Client: This site on a CsgD-family DNA-binding transcriptional regulator from Aureimonas jatrophae mixes greasy helix surfaces with glutamates and exposed loop backbone. How does a nanobody cover the hydrocarbon without stranding the polar groups?

The target is: MQESQRRSEVELPTVEDMRTAWGMTPAESRLAVLMLKPMSLQDASRHLGISIETARTHLKALFAKTQTNRQAELVIRLLATARQ

The starting nanobody is: QVQLVETGGGLVQAGGSLRLSCAASGRSASNLNYAWFRQAPGTEREFVALILYSGAPLYADSVKGRFVISRDNDKNMAYLQMNSLKSEDTAIYYCGAIKDVDNILLLLRGRLDYWGQGTQVTVSS

Computed backbone of the complex, before any changes:
């Protein structure tokens, strides 16, 4: 991992910032953190120890709370979360 | 098969503004996601801003509040309005594009399918 990969570009929001801004449940916030990584929803469900169906339910809730309907747009909205 | 051409660079005094344009042409130019990157001498190319086909934008922390990215889908154009310019903004600015975004974080690292030639922006103090 090279030291210059993230040269003051976009700081990742904290879990607390995302949860507060969007009213996430703890389960939803755990999925949201993984959606900021290069993994599939299936990989995320395995990492969290939940079924793919449960992960889809959380993702749907995240879409509703962030007013998005595509994962790329969700990630953009999460990355743009205001830090307080 | 997409070609990207940047225009609008130049010399400007600190505090001034410039507007960069990126024109996309070619067979598949109509459904692109765009990003602007910049590179100053002796540094690596760094992310500035992106705009998804849907119009959703994201900015690097160093330009947030000063730069505005936009797009015109009818003209296959992306724009970067740069306000309140600082000497630290001096760089060659590159337009990049990609059709399918599998992972935004890879896009932020410069994983784009097409690149323009770059346009120089120089901010004097």

Consultant: Initially, its CDR2 lies along the target helix around Ile76, CDR3 reaches target Leu36 through Pro38, and the framework meets target Glu9 through Glu11. Numbering is sequential along each chain, not an antibody scheme. Every structure and binding effect here comes from computation, not experiment.

Client: Should Leu50→Asp with Leu52→Asp, in CDR2, be considered a downgrade from the starting baseline?

Consultant: Yes, a large predicted downgrade. Both leucines rest on target Ile76, and Leu52 also meets target Ala72 and Glu73. The variant has no reliable pose, probably because two carboxylates suit neither hydrocarbon nor a neighboring acid.

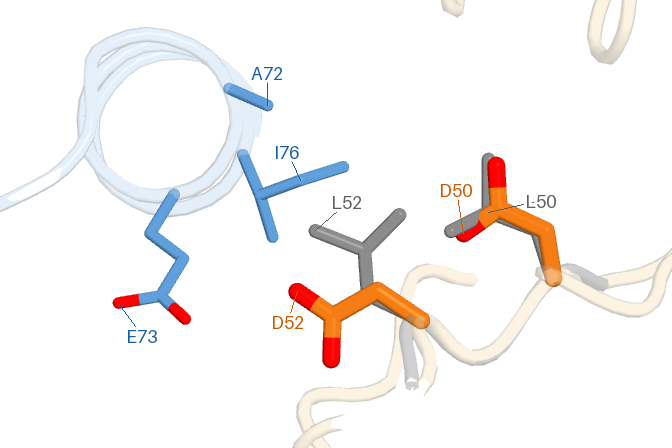
Leu50→Asp and Leu52→Asp overlaid on the baseline pose by target Ala72, Glu73 and Ile76, with old side chains gray, new ones orange and target residues blue. Only one of the repeated predictions is pictured each time, with dashes for its possible hydrogen bonds; the text goes by what most predictions agree on, which may be fewer bonds.

Client: True or false: Leu105→Tyr with Leu108→Trp, in CDR3, costs some binding.

Consultant: True, predicted binding is lost. Position 105 trades target Leu36 and Lys37 for Pro38, while Trp108 settles against target Leu79, which leucine only grazes. The pose shifts, suggesting that the larger rings do not fit the original arrangement.

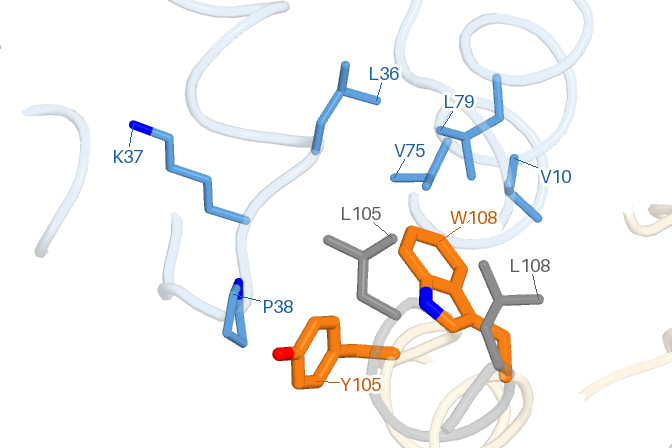
Leu105→Tyr and Leu108→Trp with target Leu36, Lys37, Pro38 and Leu79.

Client: Describe the change in predicted affinity from Ser54→Asp with Leu58→Ile, in CDR2.

Consultant: It falls sharply, and no dependable pose emerges. Ser54 hydrogen-bonds to target Glu73, which aspartate would likely repel. Leu58 nestles among target Val10, Ile76, Leu79 and Ala80, where different branching may also hurt.

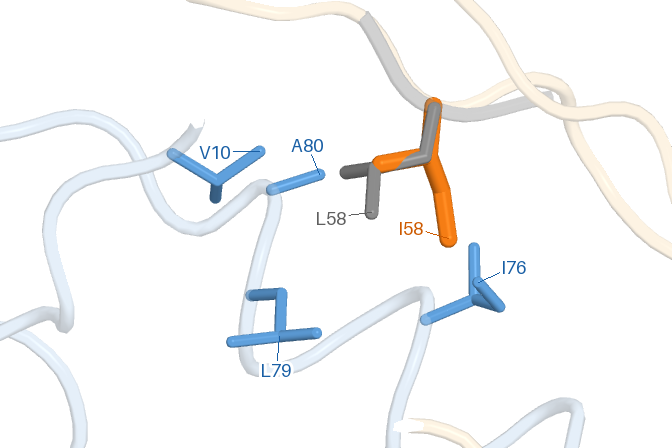
Leu58→Ile overlaid on the baseline pose by target Val10, Ile76, Leu79 and Ala80.

Client: Is Ser54→Asp with CDR3's Val101→Thr a downgrade?

Consultant: Yes, a large predicted one, again without a trustworthy pose. Val101 only brushes target Ala72, so suspicion falls on the recurring aspartate, which replaces a hydrogen-bond donor beside target Glu73 with a like charge.

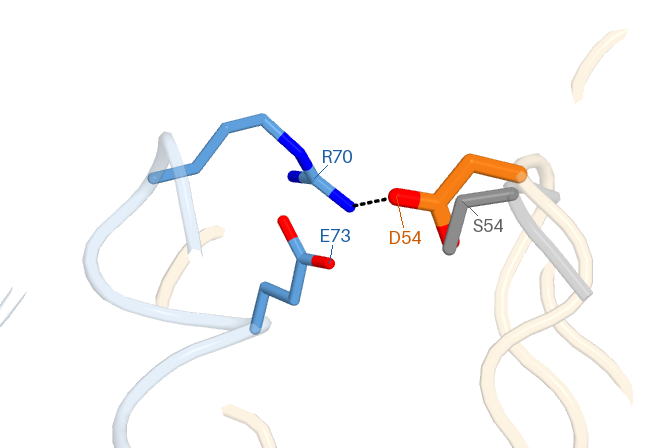
Ser54→Asp with target Arg70 and Glu73.

Client: True or false: Ser54→His with Ala56→Trp, in CDR2, sacrifices binding.

Consultant: True, modelled binding weakens. Trp56 gains packing against target Ile76 and Arg77, but His54 loses the hydrogen bond to target Glu73. Target Ala72 also exchanges binder Leu52 for Val101. The added surface apparently fails to repay the losses.

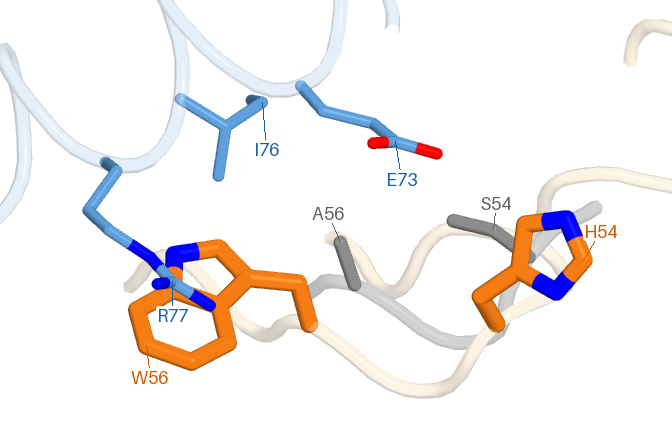
Ser54→His and Ala56→Trp with target Glu73, Ile76 and Arg77.

Client: What happens to predicted affinity with Tyr34→Phe in CDR1 and Asn103→Gly in CDR3?

Consultant: It falls, and the pose becomes uncertain. Tyr34 has no stable target contact, whereas Asn103 hydrogen-bonds to the backbone of target Lys37 and touches Pro38. Glycine removes that amide and may loosen the loop, making it the likelier cause.

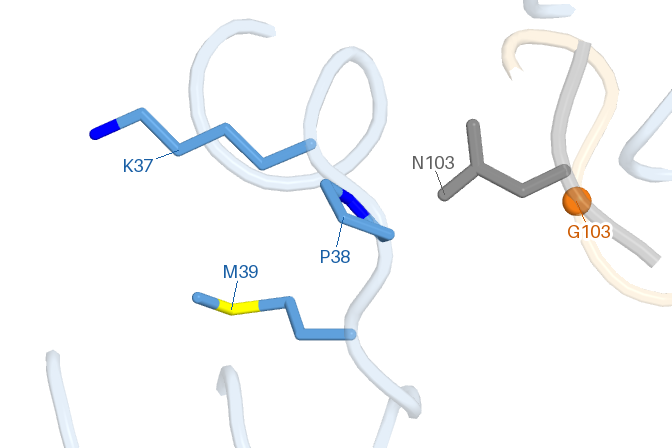
Asn103→Gly with target Lys37, Pro38 and Met39.

Client: Does Tyr59→Gln in CDR2 with Leu105→Phe count as a downgrade?

Consultant: No, the prediction is essentially a lateral move. Position 59 stays peripheral. Phe105 keeps target Leu36 and swaps Lys37 for Val75, while binder Ile104 loses target Ala72. A nonpolar ring seems tolerable here.

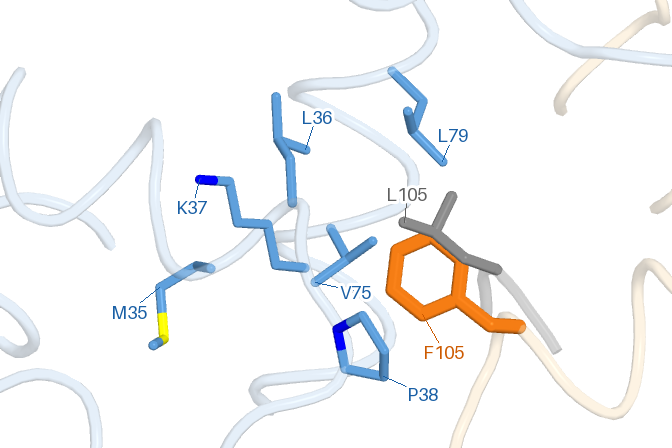
Leu105→Phe with target Leu36, Lys37 and Val75.

Client: True or false: Ile104→Met with Leu108→Phe, in CDR3, costs binding.

Consultant: True, the predicted loss is large, with no credible pose. Ile104 sits against target Ala72, Val75 and Ile76, while Leu108 skims target Val10 and Leu79. Either the longer methionine or the bulkier ring could crowd the helix.

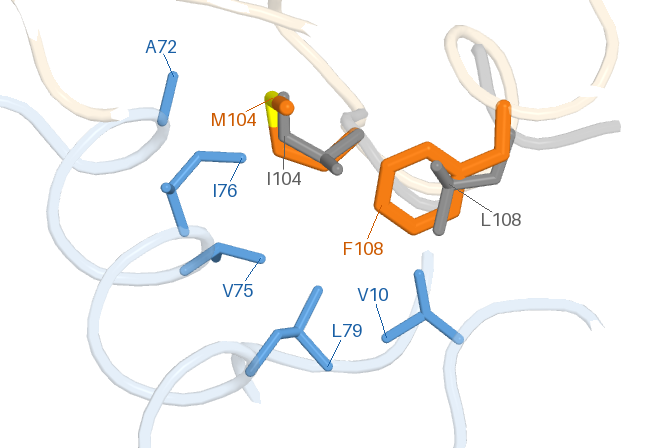
Ile104→Met and Leu108→Phe with target Val10, Ala72, Val75, Ile76 and Leu79.

Client: How does predicted affinity respond to Tyr59→Leu with CDR3's Arg109→Glu?

Consultant: It holds steady. Position 59 still grazes target Val10, and position 109 moves its glancing contact from target Gln5 to Arg6. Binder Asn103 slips off target Pro38, but neither mutated side chain appears to contribute much in this baseline.

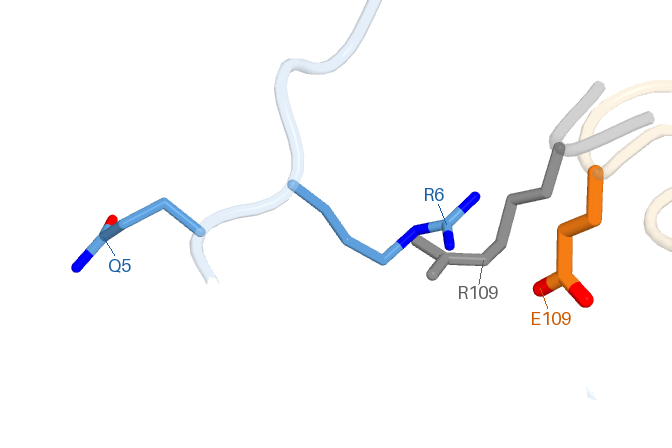
Arg109→Glu with target Gln5 and Arg6.

Client: Should Ile104→Val with Leu105→Met be considered a downgrade?

Consultant: No, a predicted upgrade, and both mutations enter the baseline. The smaller Val104 keeps target Ala72 and Val75, though not Ile76. Met105 keeps target Leu36 and Lys37 and adds Pro38 and Val75, while framework Asp61 gains target Val10. Flexible methionine plausibly bridges loop and helix, but the two mutations' effects cannot be separated.

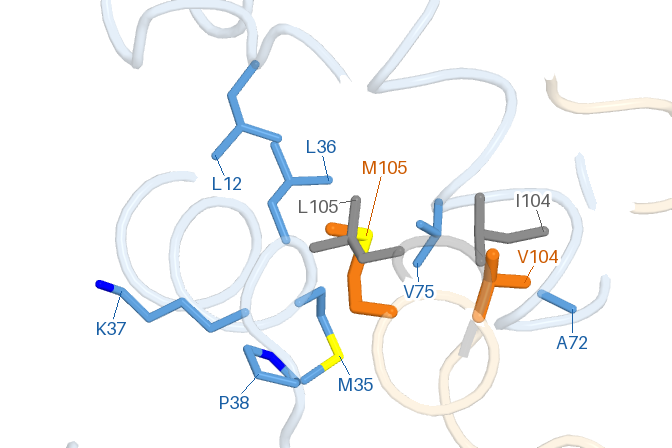
Ile104→Val and Leu105→Met with target Leu36, Lys37, Pro38, Ala72 and Val75.

Client: True or false: Val104→Phe with Met105→Leu gives up binding.

Consultant: True, computed binding drops steeply, with no reliable pose. Restoring Leu105 leaves Phe104 as the only difference from the starting design, which does find a pose. The ring is probably too big for the space against target Ala72 and Val75.

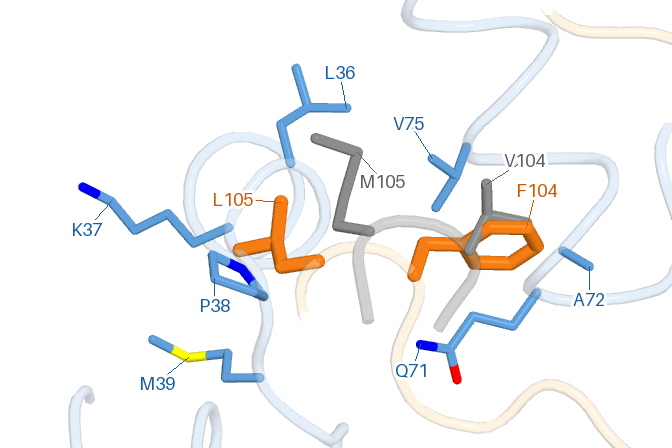
Val104→Phe and Met105→Leu overlaid on the baseline pose by target Leu36, Pro38, Ala72 and Val75.

Client: Describe the effect of Asp102→Asn with Arg109→Tyr, both in CDR3.

Consultant: Predicted affinity falls. Asn102 keeps the backbone hydrogen bond to target Gln71 but loses contact with target Ser40. Arg109 leans on target Pro38 in this baseline, as does the tyrosine, and binder Asp61 loses target Val10. Either mutation could be responsible.

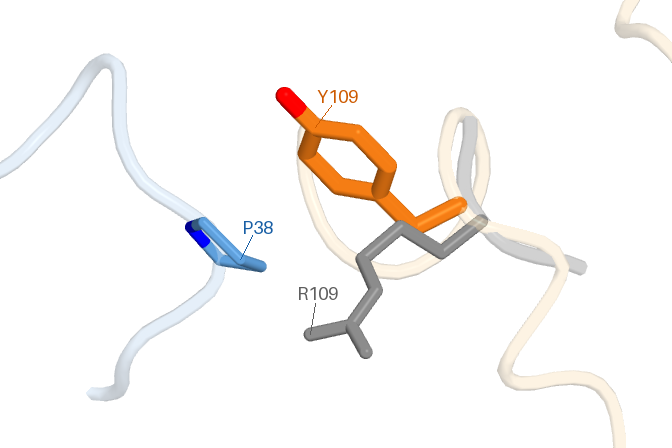
Arg109→Tyr with target Pro38.

Client: Is Asn103→Leu with Arg109→Tyr a downgrade?

Consultant: Yes, a large predicted downgrade, leaving the pose unresolved. In the baseline, Asn103 hydrogen-bonds to the backbone of target Met35, Lys37 and Met39. Leucine is similar in size but cannot make those bonds, which likely explains why this variant fares worse than the previous Tyr109 one.

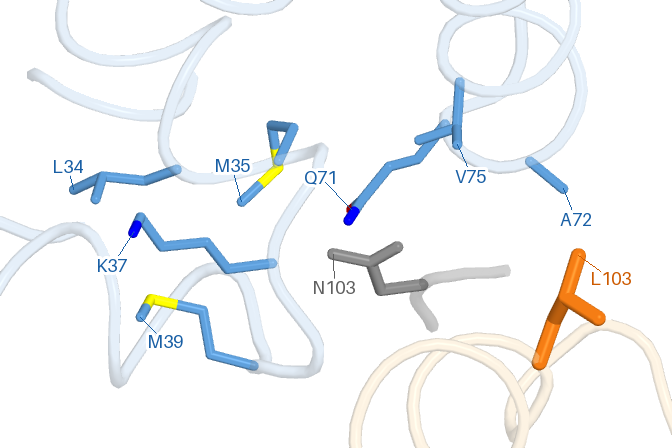
Asn103→Leu overlaid on the baseline pose by target Met35, Lys37 and Met39.

Client: True or false: Asp102→Asn with Met105→Tyr costs binding.

Consultant: True, binding is predicted to weaken. Position 102 loses target Ser40 and Gln71, and Tyr105 retains only target Pro38. Binder Leu50 and Leu58 gain contacts while Asp61 and Leu106 lose some. Since phenylalanine is tolerated at 105 in an earlier baseline, tyrosine's hydroxyl may be unwelcome near target Leu36 and Val75.

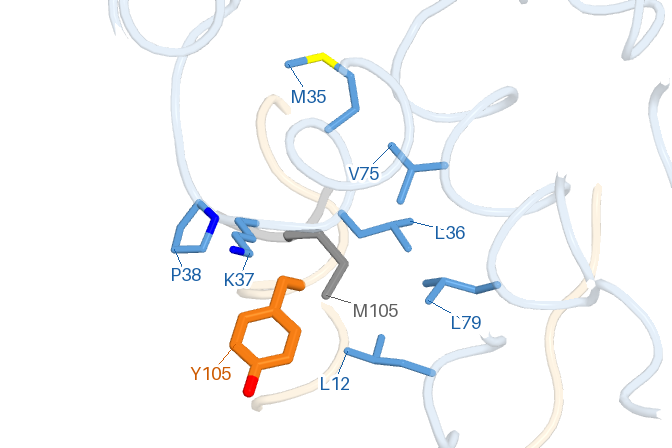
Met105→Tyr with target Leu36, Lys37, Pro38 and Val75.

Client: How does predicted affinity change with Val101→Leu and Asp102→Val?

Consultant: It rises, and both mutations join the baseline. The contacts do not readily explain why. Leu101 still only brushes target Ala72, and Val102 gives up target Ser40 and the hydrogen bond to Gln71. In the framework, Glu46 gains target Glu9 while Asp61 loses target Val10.

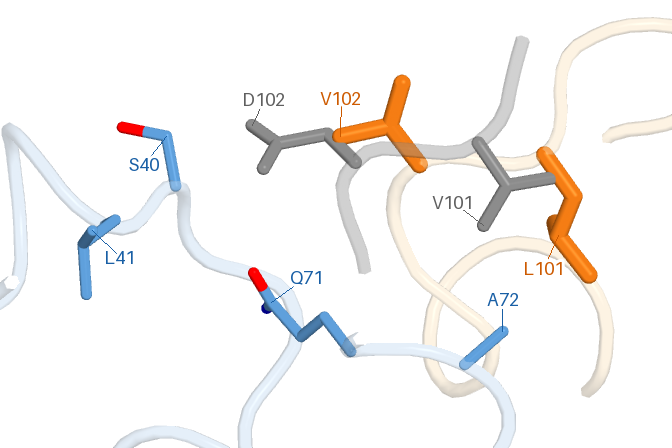
Val101→Leu and Asp102→Val with target Ser40, Gln71 and Ala72.

Client: Would Pro57→Thr in CDR2 with Leu106→Phe in CDR3 be a downgrade?

Consultant: No, a predicted upgrade, and both are carried forward. Thr57, like proline, hardly reaches target Ile76. Phe106 extends leucine's contact with target Pro38 to Met39, and binder Asn103 picks up a hydrogen bond to target Met35's backbone. The broader ring may steady this loop contact, although Thr57 could contribute.

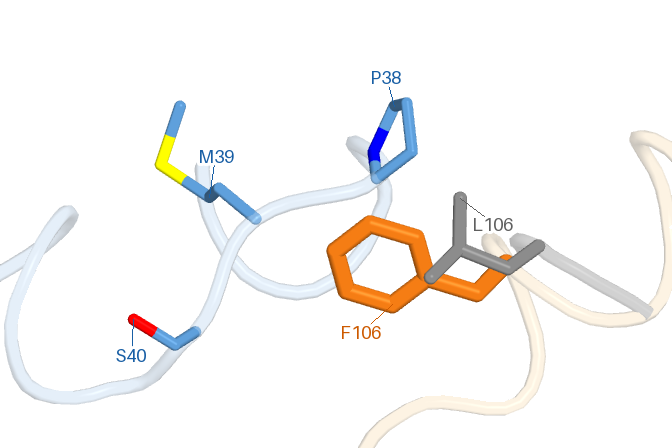
Leu106→Phe with target Pro38, Met39 and Ser40.

Client: True or false: Leu108→Val with Arg109→His sacrifices binding.

Consultant: True, expected binding declines. The shorter Val108 loses a faint contact with target Leu79, while His109 stays on target Pro38. Such small changes leave the cause unclear.

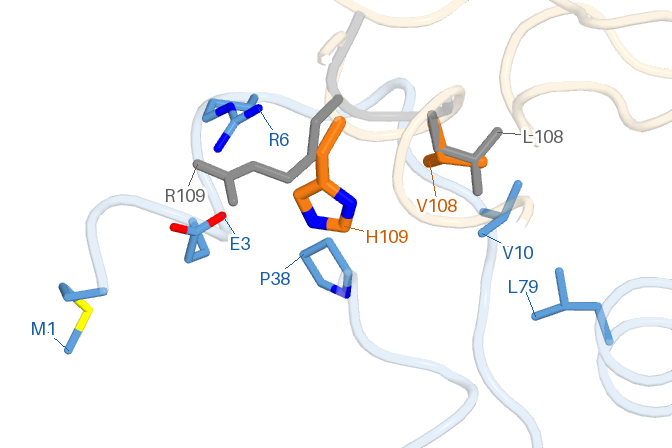
Leu108→Val and Arg109→His with target Val10, Pro38 and Leu79.

Client: Describe the effect of Ile98→Asn with Arg109→His, both in CDR3.

Consultant: Predicted affinity falls. Neither residue at 98 steadily touches the target, and His109 keeps target Pro38, but binder Val104 loses target Ala72. Asn98 might disturb the loop indirectly, or the recurring histidine may be at fault.

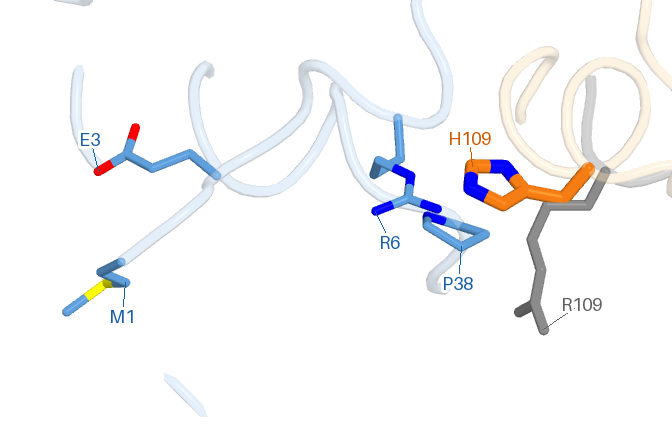
Arg109→His with target Glu3, Arg6 and Pro38.

Client: Which design is best overall?

Consultant: The one carrying Pro57→Thr, Val101→Leu, Asp102→Val, Ile104→Val, Leu105→Met and Leu106→Phe. Its predicted binding is far better than the starting design's, with moderate confidence in the modelled interface.

Its sequence is: QVQLVETGGGLVQAGGSLRLSCAASGRSASNLNYAWFRQAPGTEREFVALILYSGATLYADSVKGRFVISRDNDKNMAYLQMNSLKSEDTAIYYCGAIKDLVNVMFLLRGRLDYWGQGTQVTVSS

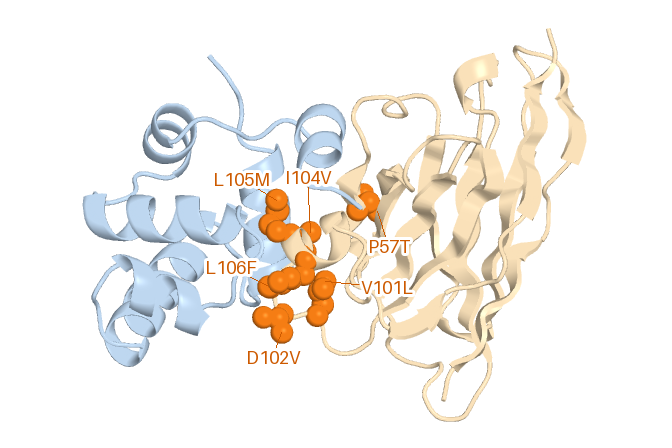
The final complex, with the target pale blue, the binder pale orange and side chains that differ from the start as orange spheres.

Client: What does this target want from a binder?

Consultant: The predictions favor closely fitted hydrophobic side chains around a few hydrogen bonds. In CDR3, that means Asn103's amide against the target's loop backbone, a compact branched residue at 104 against target Ala72 and Val75, flexible Met105 between target Leu36 and Val75, and Phe106 over target Pro38 and Met39. In CDR2, they favor leucines at 52 and 58 along the helix, with Ser54 donating a hydrogen bond to target Glu73. Framework Phe47, Ala60 and Asp61 hold target Glu9 through Glu11, though no variant probes them.

They argue against acids in CDR2 near target Glu73 and Ile76, removing the amide at 103, bulk at 104 and tyrosine at 105. More tentatively, they favor keeping Leu108 and Arg109. Because the mutations come in pairs, most of these single-position preferences remain inferences.